Target, a putative Se/S carrier protein-like domain-containing protein from Anaerococcus (possibly one domain of it): MIVITFDTTTDAMMMELFAKANDFPGQLIPIPNFLSASCGLAFKSTLEEDQAKTRLADKQINYAKIYKIEEEKKIPKAKK

Starting antibody Fv: VH: QVQLVQSGAEVKKPGASVKVSCKASGYTSTLRHISWVRQAPGQGLEWMGVIVGNGRTLYAQKLQGRVTMTTDTSTSTAYMELRSLRSDDTAVYYCARETKRGFDVWGQGTTVTVSS VL: DIQMTQSPSSLSASVGDRVTITCRASEDIFSALSWYQQKPGKAPKLLIYAADKLQTGVPSRFSGSGSGTDFTLTISSLQPEDFATYYCQQLLSGFTFGQGTKLEIK

Predicted complex (target, then binder):
């Protein structure tokens, strides 16, 4: 699993629009606390990092960073 | 330090268009994310849309079709054009920089008056 | 669209008072909420981000709290320069603002 972060809310919203239009698997989530002390939005995806980077670069989608995260081992189900 | 300086007040008739400018100064980096927000007399703040540094835009749905936002990176200037003006478009128009925190830098505002 | 509702629409208070303003979102916005102060004839000024974090240069008498749908801005000891209109803003989708709360001197 990967988590994609953004510098602004607008970049996160544009990522969601791109993902829906291009069959990019994933959804917006609150940024996990272990990635940032600030509240914000991230995009969770089942794509591999290299696949995601290529697809985002091809369409010039703004993002800050991509983190590789062990699915289910590192993200307990949150109430939020 | 970033400052946003807007063009001067405008008086327009219904049906006309208005184009407001917003020039960034105090740094050499390009305009990254500029939102436009308006405020009718005695009313609250209404978000209109945003333009990002690569020219992509996202508009408030009620304004879709009437608004166009652009940038000129050579002059570090953002523009907002509102077409088919109506009397209820009378407002102060602000540009603001978006960050993770929200809108941290605002222009001084541009009064647009639409009257017959 | 996410609707943001502020309460009260206006209030009168004296210097030194503790003032509380609330903001309610029509759906869960997590902590994606900012507070702004606006004085007559001026652009809004960012006070609080991420629901509870103080913007640089903002006096510590300002604080924010809440998550989900219910949020509060508190001024612990009101000063003469705090008479203004206050707005909340959601930053999840579409950046809608609350209708504002006008704080007047008593």
């Amino acid at each position: 699993m990967i988590v994609i972060t953004f510098d602004t809310t607008t970049d996160a919203m544009m990522m969601e629009l791109f993902a829906k239009a291009n069959d990019f698997p994933g959804q917006l989530i609150p940024i996990p606390n272990f990635l940032s002390a600030s509240c914000g939005l991230a995009f969770k995806s089942t794509l591999e990092e290299d696949q995601a980077k290529t697809r985002l670069a091809d369409k010039q989608i703004n993002y800050a960073k991509i983190y590789k995260i062990e699915e289910e081992k590192k993200i307990p189900k949150a109430k939020k | 330090q970033v400052q946003l300086v807007q063009s001067g007040a405008e008086v327009k008739k219904p049906g006309a268009s208005v184009k407001v400018s917003c020039k960034a100064s105090g740094y050499t980096s390009t305009l990254r994310h500029i939102s436009w927000v308006r405020q009718a007399p005695g009313q609250g703040l209404e978000w209109m849309g945003v333009i990002v540094g690569n020219g992509r835009t996202l508009y408030a749905q009620k304004l879709q079709g009437r608004v166009t936002m652009t940038t000129d990176t050579s002059t570090s200037t953002a523009y907002m054009e509102l077409r088919s003006l109506r009397s209820d478009d009378t407002a102060v128009y602000y540009c603001a920089r978006e960050t993770k925190r929200g809108f941290d830098v605002w222009g001084q505002g541009t009064t647009v008056t639409v009257s017959s | 669209d996410i609707q943001m509702t502020q309460s009260p629409s206006s209030l009168s208070a004296s210097v030194g008072d503790r003032v509380t303003i609330t903001c309610r979102a029509s759906e869960d916005i997590f902590s994606a909420l900012s507070w702004y102060q606006q004085k007559p004839g001026k652009a809004p000024k960012l006070l609080i981000y991420a629901a509870d974090k103080l913007q640089t240069g903002v006096p510590s008498r300002f604080s924010g709290s809440g998550s989900g749908t219910d949020f509060t801005l508190t001024i612990s000891s009101l000063q003469p320069e705090d008479f203004a209109t206050y707005y909340c803003q959601q930053l999840l989708s579409g950046f809608t603002f609350g209708q504002g709360t006008k704080l007047e001197i008593k």

The site centres on a helix carrying Thr9, Thr10, Asp11, Met13 and Met14. The heavy chain covers much of it and the preceding Asp7 and Thr8, while the light chain also reaches Pro30, Cys39 and Leu41. Binder residues are prefixed H: or L:, target residues are unprefixed, and numbering is sequential along each chain. All structures and outcomes here are computed, not measured.

## Step 1: Both chains

Predicted binding strength for H:R32K/H:E98Q/L:G94S/L:F95N is far below that of the current lead, the starting design. In the lead, H:Arg32 forms a salt bridge with Asp7, H:Glu98 hydrogen-bonds to Thr10 and the Thr9 and Thr10 backbone, L:Phe95 rests on Thr9 and Met13, and L:Gly94 grazes Met13. The variant has no reliable pose. Weaker hydrogen bonds and a missing ring are both plausible causes.

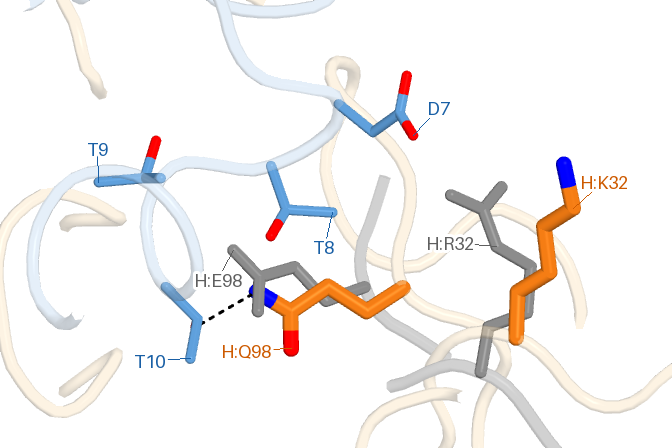
H:E98Q and H:R32K near Asp7, Thr8, Thr9 and Thr10, with old side chains gray, new ones orange and target residues blue. These views use one predicted model apiece and draw its polar contacts as dashes; the text counts only contacts that most of the models share.

## Step 2: Beside Met13

Given H:L58F/L:F95Y, the binder is expected to bind much worse. Both original side chains lie against Met13, and no dependable pose emerges once they grow. Crowding, or burial of the tyrosine hydroxyl, may be responsible.

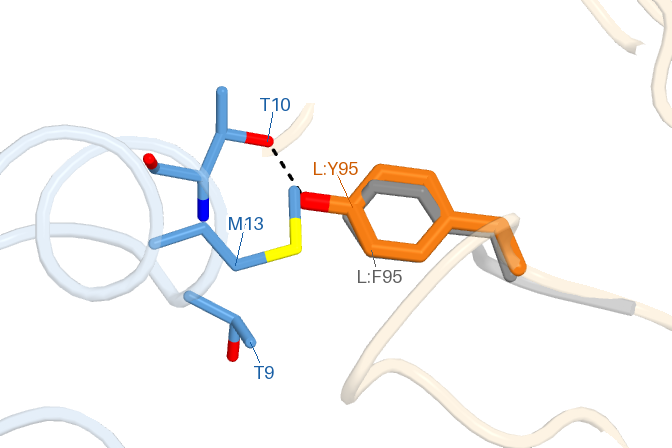
L:F95Y with Thr9, Thr10 and Met13.

## Step 3: H:50 and L:30

H:V50F/L:F30Q is predicted to roughly preserve affinity. H:Phe50 extends the valine's Thr10 contact to Met13 and Met14, while L:Phe95 loses Met13. L:Gln30 gives up Pro30 for Cys39 and a hydrogen bond to the Gly40 backbone. Gains and losses may cancel, and the lead stands.

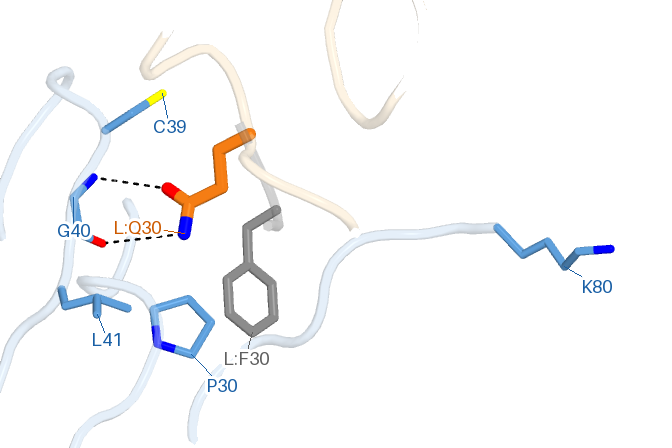
L:F30Q among Pro30, Cys39, Gly40 and Leu41.

## Step 4: CDR-H2 and CDR-L3

It would seem that H:V50H/H:V52Y/H:T57V/L:L91Y leaves predicted affinity far lower. H:Val50 and H:Val52 sit against Thr10 and Met14, while H:Thr57 and L:Leu91 only brush Met14 and Thr9. The variant cannot be placed with confidence. Three new rings may overfill the helix face, although phenylalanine fits at H:50 in step 3.

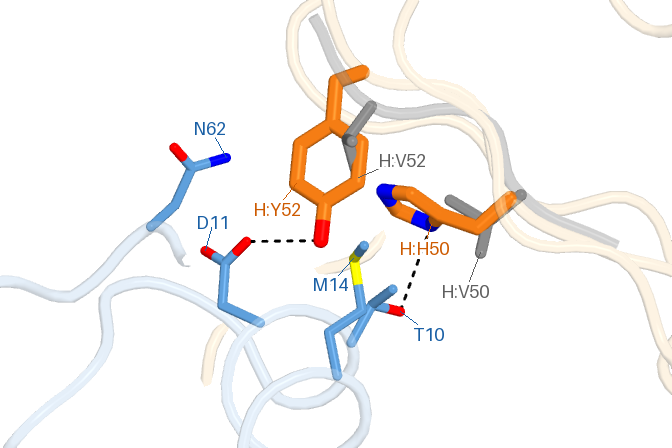
H:V52Y and H:V50H near Thr10, Asp11 and Met14.

## Step 5: L:92

Modelled binding strength for L:L92V is about level with the current lead. The shorter valine only skims Met13 and Leu41, but L:Phe30 picks up Leu41. The leucine's packing therefore looks dispensable here. The replacement is not kept.

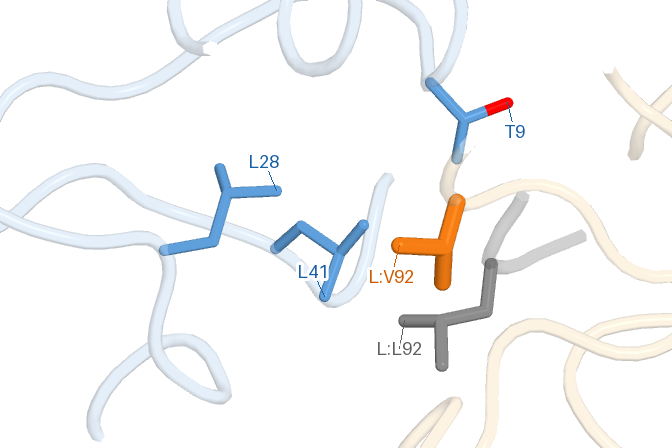
L:L92V with Thr9, Leu28 and Leu41.

## Step 6: L:30

With L:F30I, the binder is expected to bind about as well as before. Phenylalanine contacts only Pro30, whereas isoleucine also reaches Leu28, Ile29, Leu41 and Lys79. However, L:Leu92 loses Leu41 and L:Phe95 loses Thr9, so contacts appear mainly to be redistributed. The lead is unchanged.

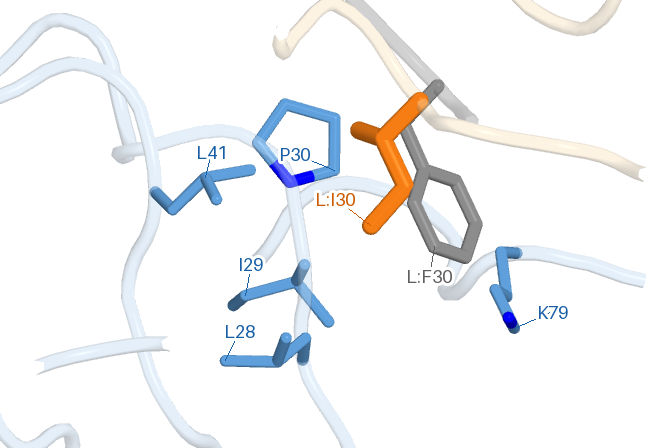
L:F30I near Pro30, Leu41 and Lys79, with the old binder laid onto the new pose.

## Step 7: CDR-H2 and CDR-H3

H:R56A/H:E98N is predicted to reduce affinity sharply, and it yields no trustworthy pose. Alanine removes most of the side chain that covers Met14. Asparagine is shorter than glutamate and neutral, so it may fail to hold the backbone NH groups at the start of the helix. Either could account for the drop.

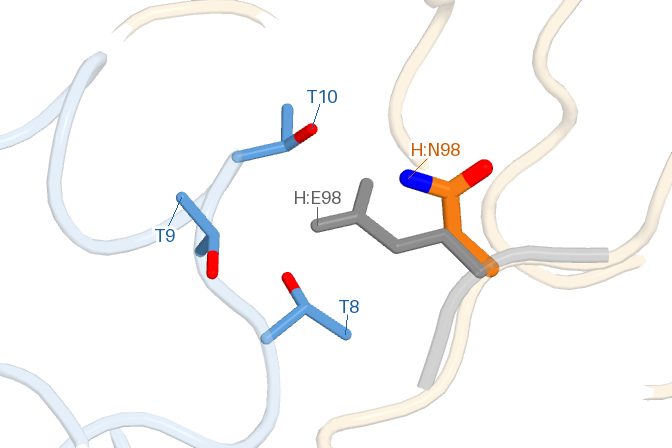
H:E98N by Thr8, Thr9 and Thr10, with the variant laid onto the earlier design's pose.

## Step 8: Across three loops

H:E98R/L:F30L/L:S31N/L:F95G appears to leave computed affinity far lower, with no settled pose. Arginine reverses the charge facing Thr9 and Thr10, and glycine removes the ring on Thr9 and Met13. Those changes seem likelier causes than altering the Pro30 contact at L:30 or replacing L:Ser31, which has no steady partner.

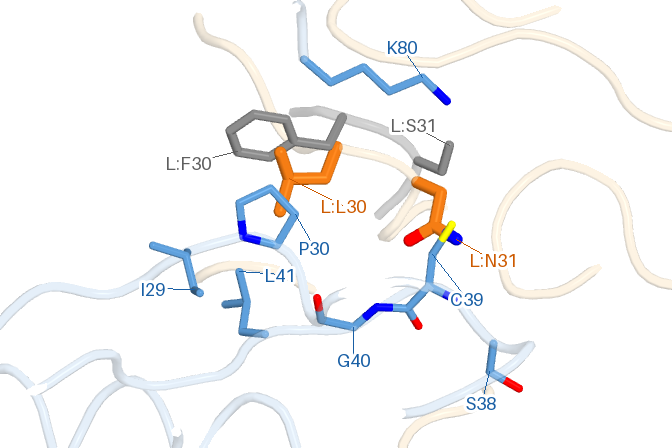
L:F30L and L:S31N near Pro30, Cys39 and Leu41, with the variant laid onto the earlier design's pose.

## Step 9: CDR-L2 and CDR-L3

Predicted binding strength for L:K53N/L:F95M stays near the current lead's. L:53 loses a marginal touch on Ala37, and L:Met95 meets Thr10 instead of Thr9 and Met13. A flexible nonpolar side chain can apparently stand in for the ring. Neither replacement is kept.

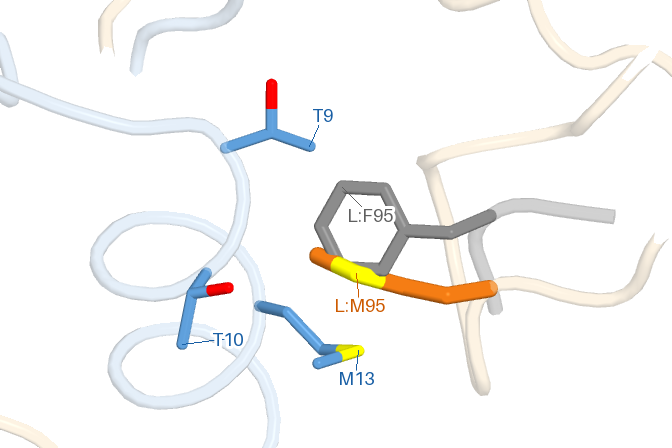
L:F95M with Thr9, Thr10 and Met13.

## Step 10: L:30

Given L:F30Y, the binder is predicted to bind better. Tyrosine retains Pro30 and adds Lys79, although H:His33 loses its Thr8 hydrogen bond and L:Phe95 loses Met13. A ring with a polar tip may suit a spot between proline and lysine. Reaching Lys79 cannot be the whole explanation, since isoleucine does so too. This variant becomes the current lead.

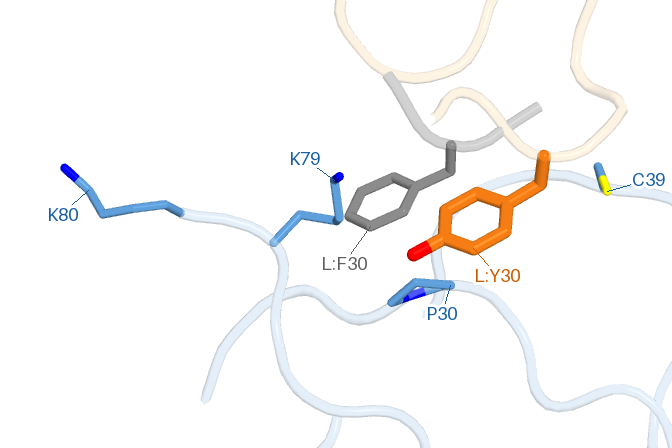
L:F30Y with Pro30, Cys39 and Lys79.

## Step 11: H:53 and L:92

H:G53N/L:L92F is predicted to enhance affinity. L:Phe92 contacts Pro30, Leu41 and Lys79, where leucine meets Gly40 and Leu41. H:53 has no steady partner before or after, but H:His33 regains its Thr8 hydrogen bond. Broader packing may help, though the two effects cannot be separated. Both replacements carry forward.

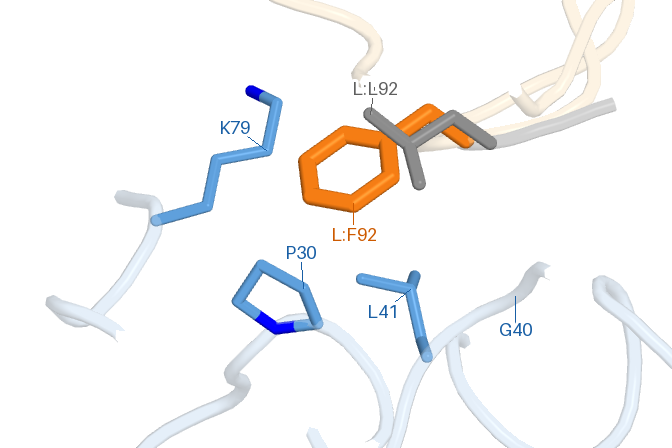
L:L92F among Pro30, Gly40, Leu41 and Lys79.

## Step 12: Both sides of the site

It would seem that H:V52T/H:R56K/L:A32L/L:L91S raises predicted affinity. L:Leu32 covers Cys39, Gly40 and Leu41, where alanine hardly reaches Cys39, and L:Phe92 lets go of Pro30. H:Thr52 and H:Lys56 both keep Met14, with the lysine trading arginine's hydrogen bond to the Lys59 backbone for packing against Gln60. L:Ser91 preserves a main-chain hydrogen bond to Thr9. Filling the nonpolar patch is a plausible but unproven source of the gain. All four enter the lead.

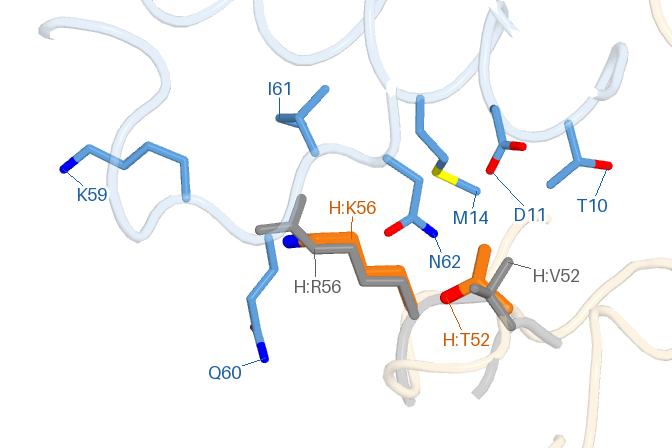
H:R56K and H:V52T near Met14, Lys59 and Gln60.

## Step 13: H:32 and L:92

Modelled binding strength for H:R32H/L:F92A is higher than for the current lead. H:Arg32 no longer holds Asp7 in that lead, and histidine has no steady contact either. L:Ala92 releases Lys79 and only grazes Leu41. Lys79 now forms a salt bridge with L:Glu27 and lies against L:Tyr30, so removing the ring may give it room. Both replacements are kept.

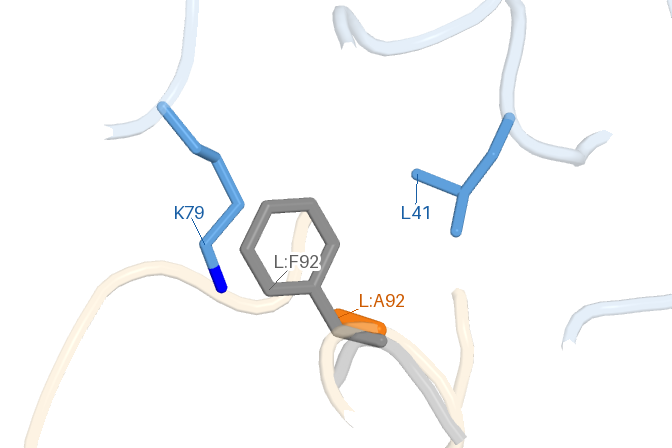
L:F92A with Leu41 and Lys79.

## Step 14: L:93

With L:S93K, the binder is expected to bind much the same. Neither serine nor lysine steadily engages the target, and a new contact between H:Asn54 and Gln60 brings no evident benefit. The lead stands.

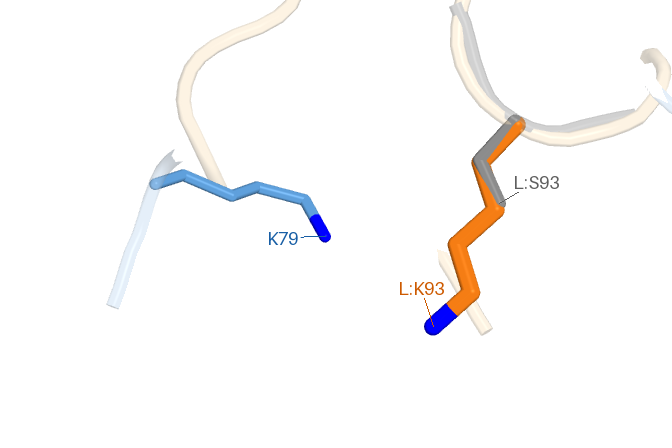
L:S93K near Lys79.

## Step 15: H:53 and L:92

H:N53G/L:A92L is predicted to reduce affinity greatly. Glycine removes the hydrogen bond that H:Asn53 by now makes with Asn62. L:Leu92 presses against Leu41 and Lys79, and the L:Glu27 salt bridge disappears. H:Thr52 also loses Met14, and L:Phe95 loses Thr9. Losing the polar contacts at both edges may outweigh the added packing. Neither replacement is kept.

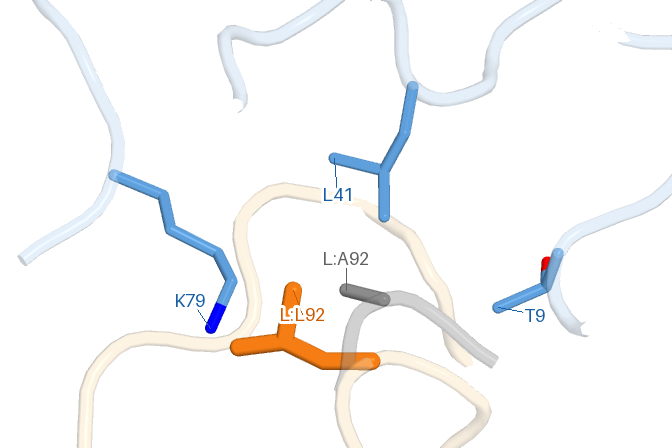
L:A92L with Thr9, Leu41 and Lys79.

## The resulting design

The best design comes from step 13. It carries H:R32H/H:V52T/H:G53N/H:R56K/L:F30Y/L:A32L/L:L91S/L:L92A, has a confidently modelled interface, and is predicted to bind far better than the start.

Final sequence: VH: QVQLVQSGAEVKKPGASVKVSCKASGYTSTLHHISWVRQAPGQGLEWMGVITNNGKTLYAQKLQGRVTMTTDTSTSTAYMELRSLRSDDTAVYYCARETKRGFDVWGQGTTVTVSS VL: DIQMTQSPSSLSASVGDRVTITCRASEDIYSLLSWYQQKPGKAPKLLIYAADKLQTGVPSRFSGSGSGTDFTLTISSLQPEDFATYYCQQSASGFTFGQGTKLEIK

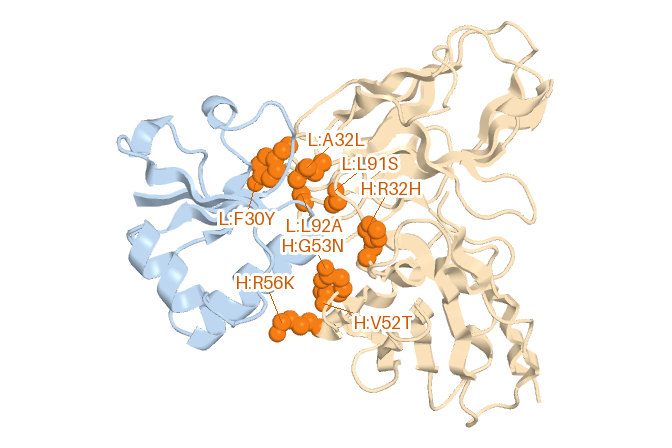
The final complex, with the target pale blue, the binder pale orange and side chains that differ from the start as orange spheres.

## What the target wants

At the start of the helix, the predictions favor H:Glu98 bonding to Thr9 and Thr10, with H:His33 on Asp11. Every variant replacing that glutamate fares far worse, though always with other changes present. Along the helix, they favor modest side chains at H:50, H:52 and H:58, a long one at H:56 over Met14, and phenylalanine or methionine at L:95. H:Asn53 and H:Asn54 supply hydrogen bonds to Asn62 and the Gln60 backbone.

On the light-chain side, they favor L:Tyr30 against Pro30 and Lys79, the only gain traced to a single replacement. Alongside it belong leucine at L:32 over Cys39, Gly40 and Leu41, and L:Glu27 paired with Lys79. With L:Leu32 present, a small residue at L:92 seems preferable.

The predictions argue against adding several rings along the helix at once, making L:95 polar or tiny, and crowding Lys79 while giving up the Asn62 bond. Each of these cautions rests on combined replacements.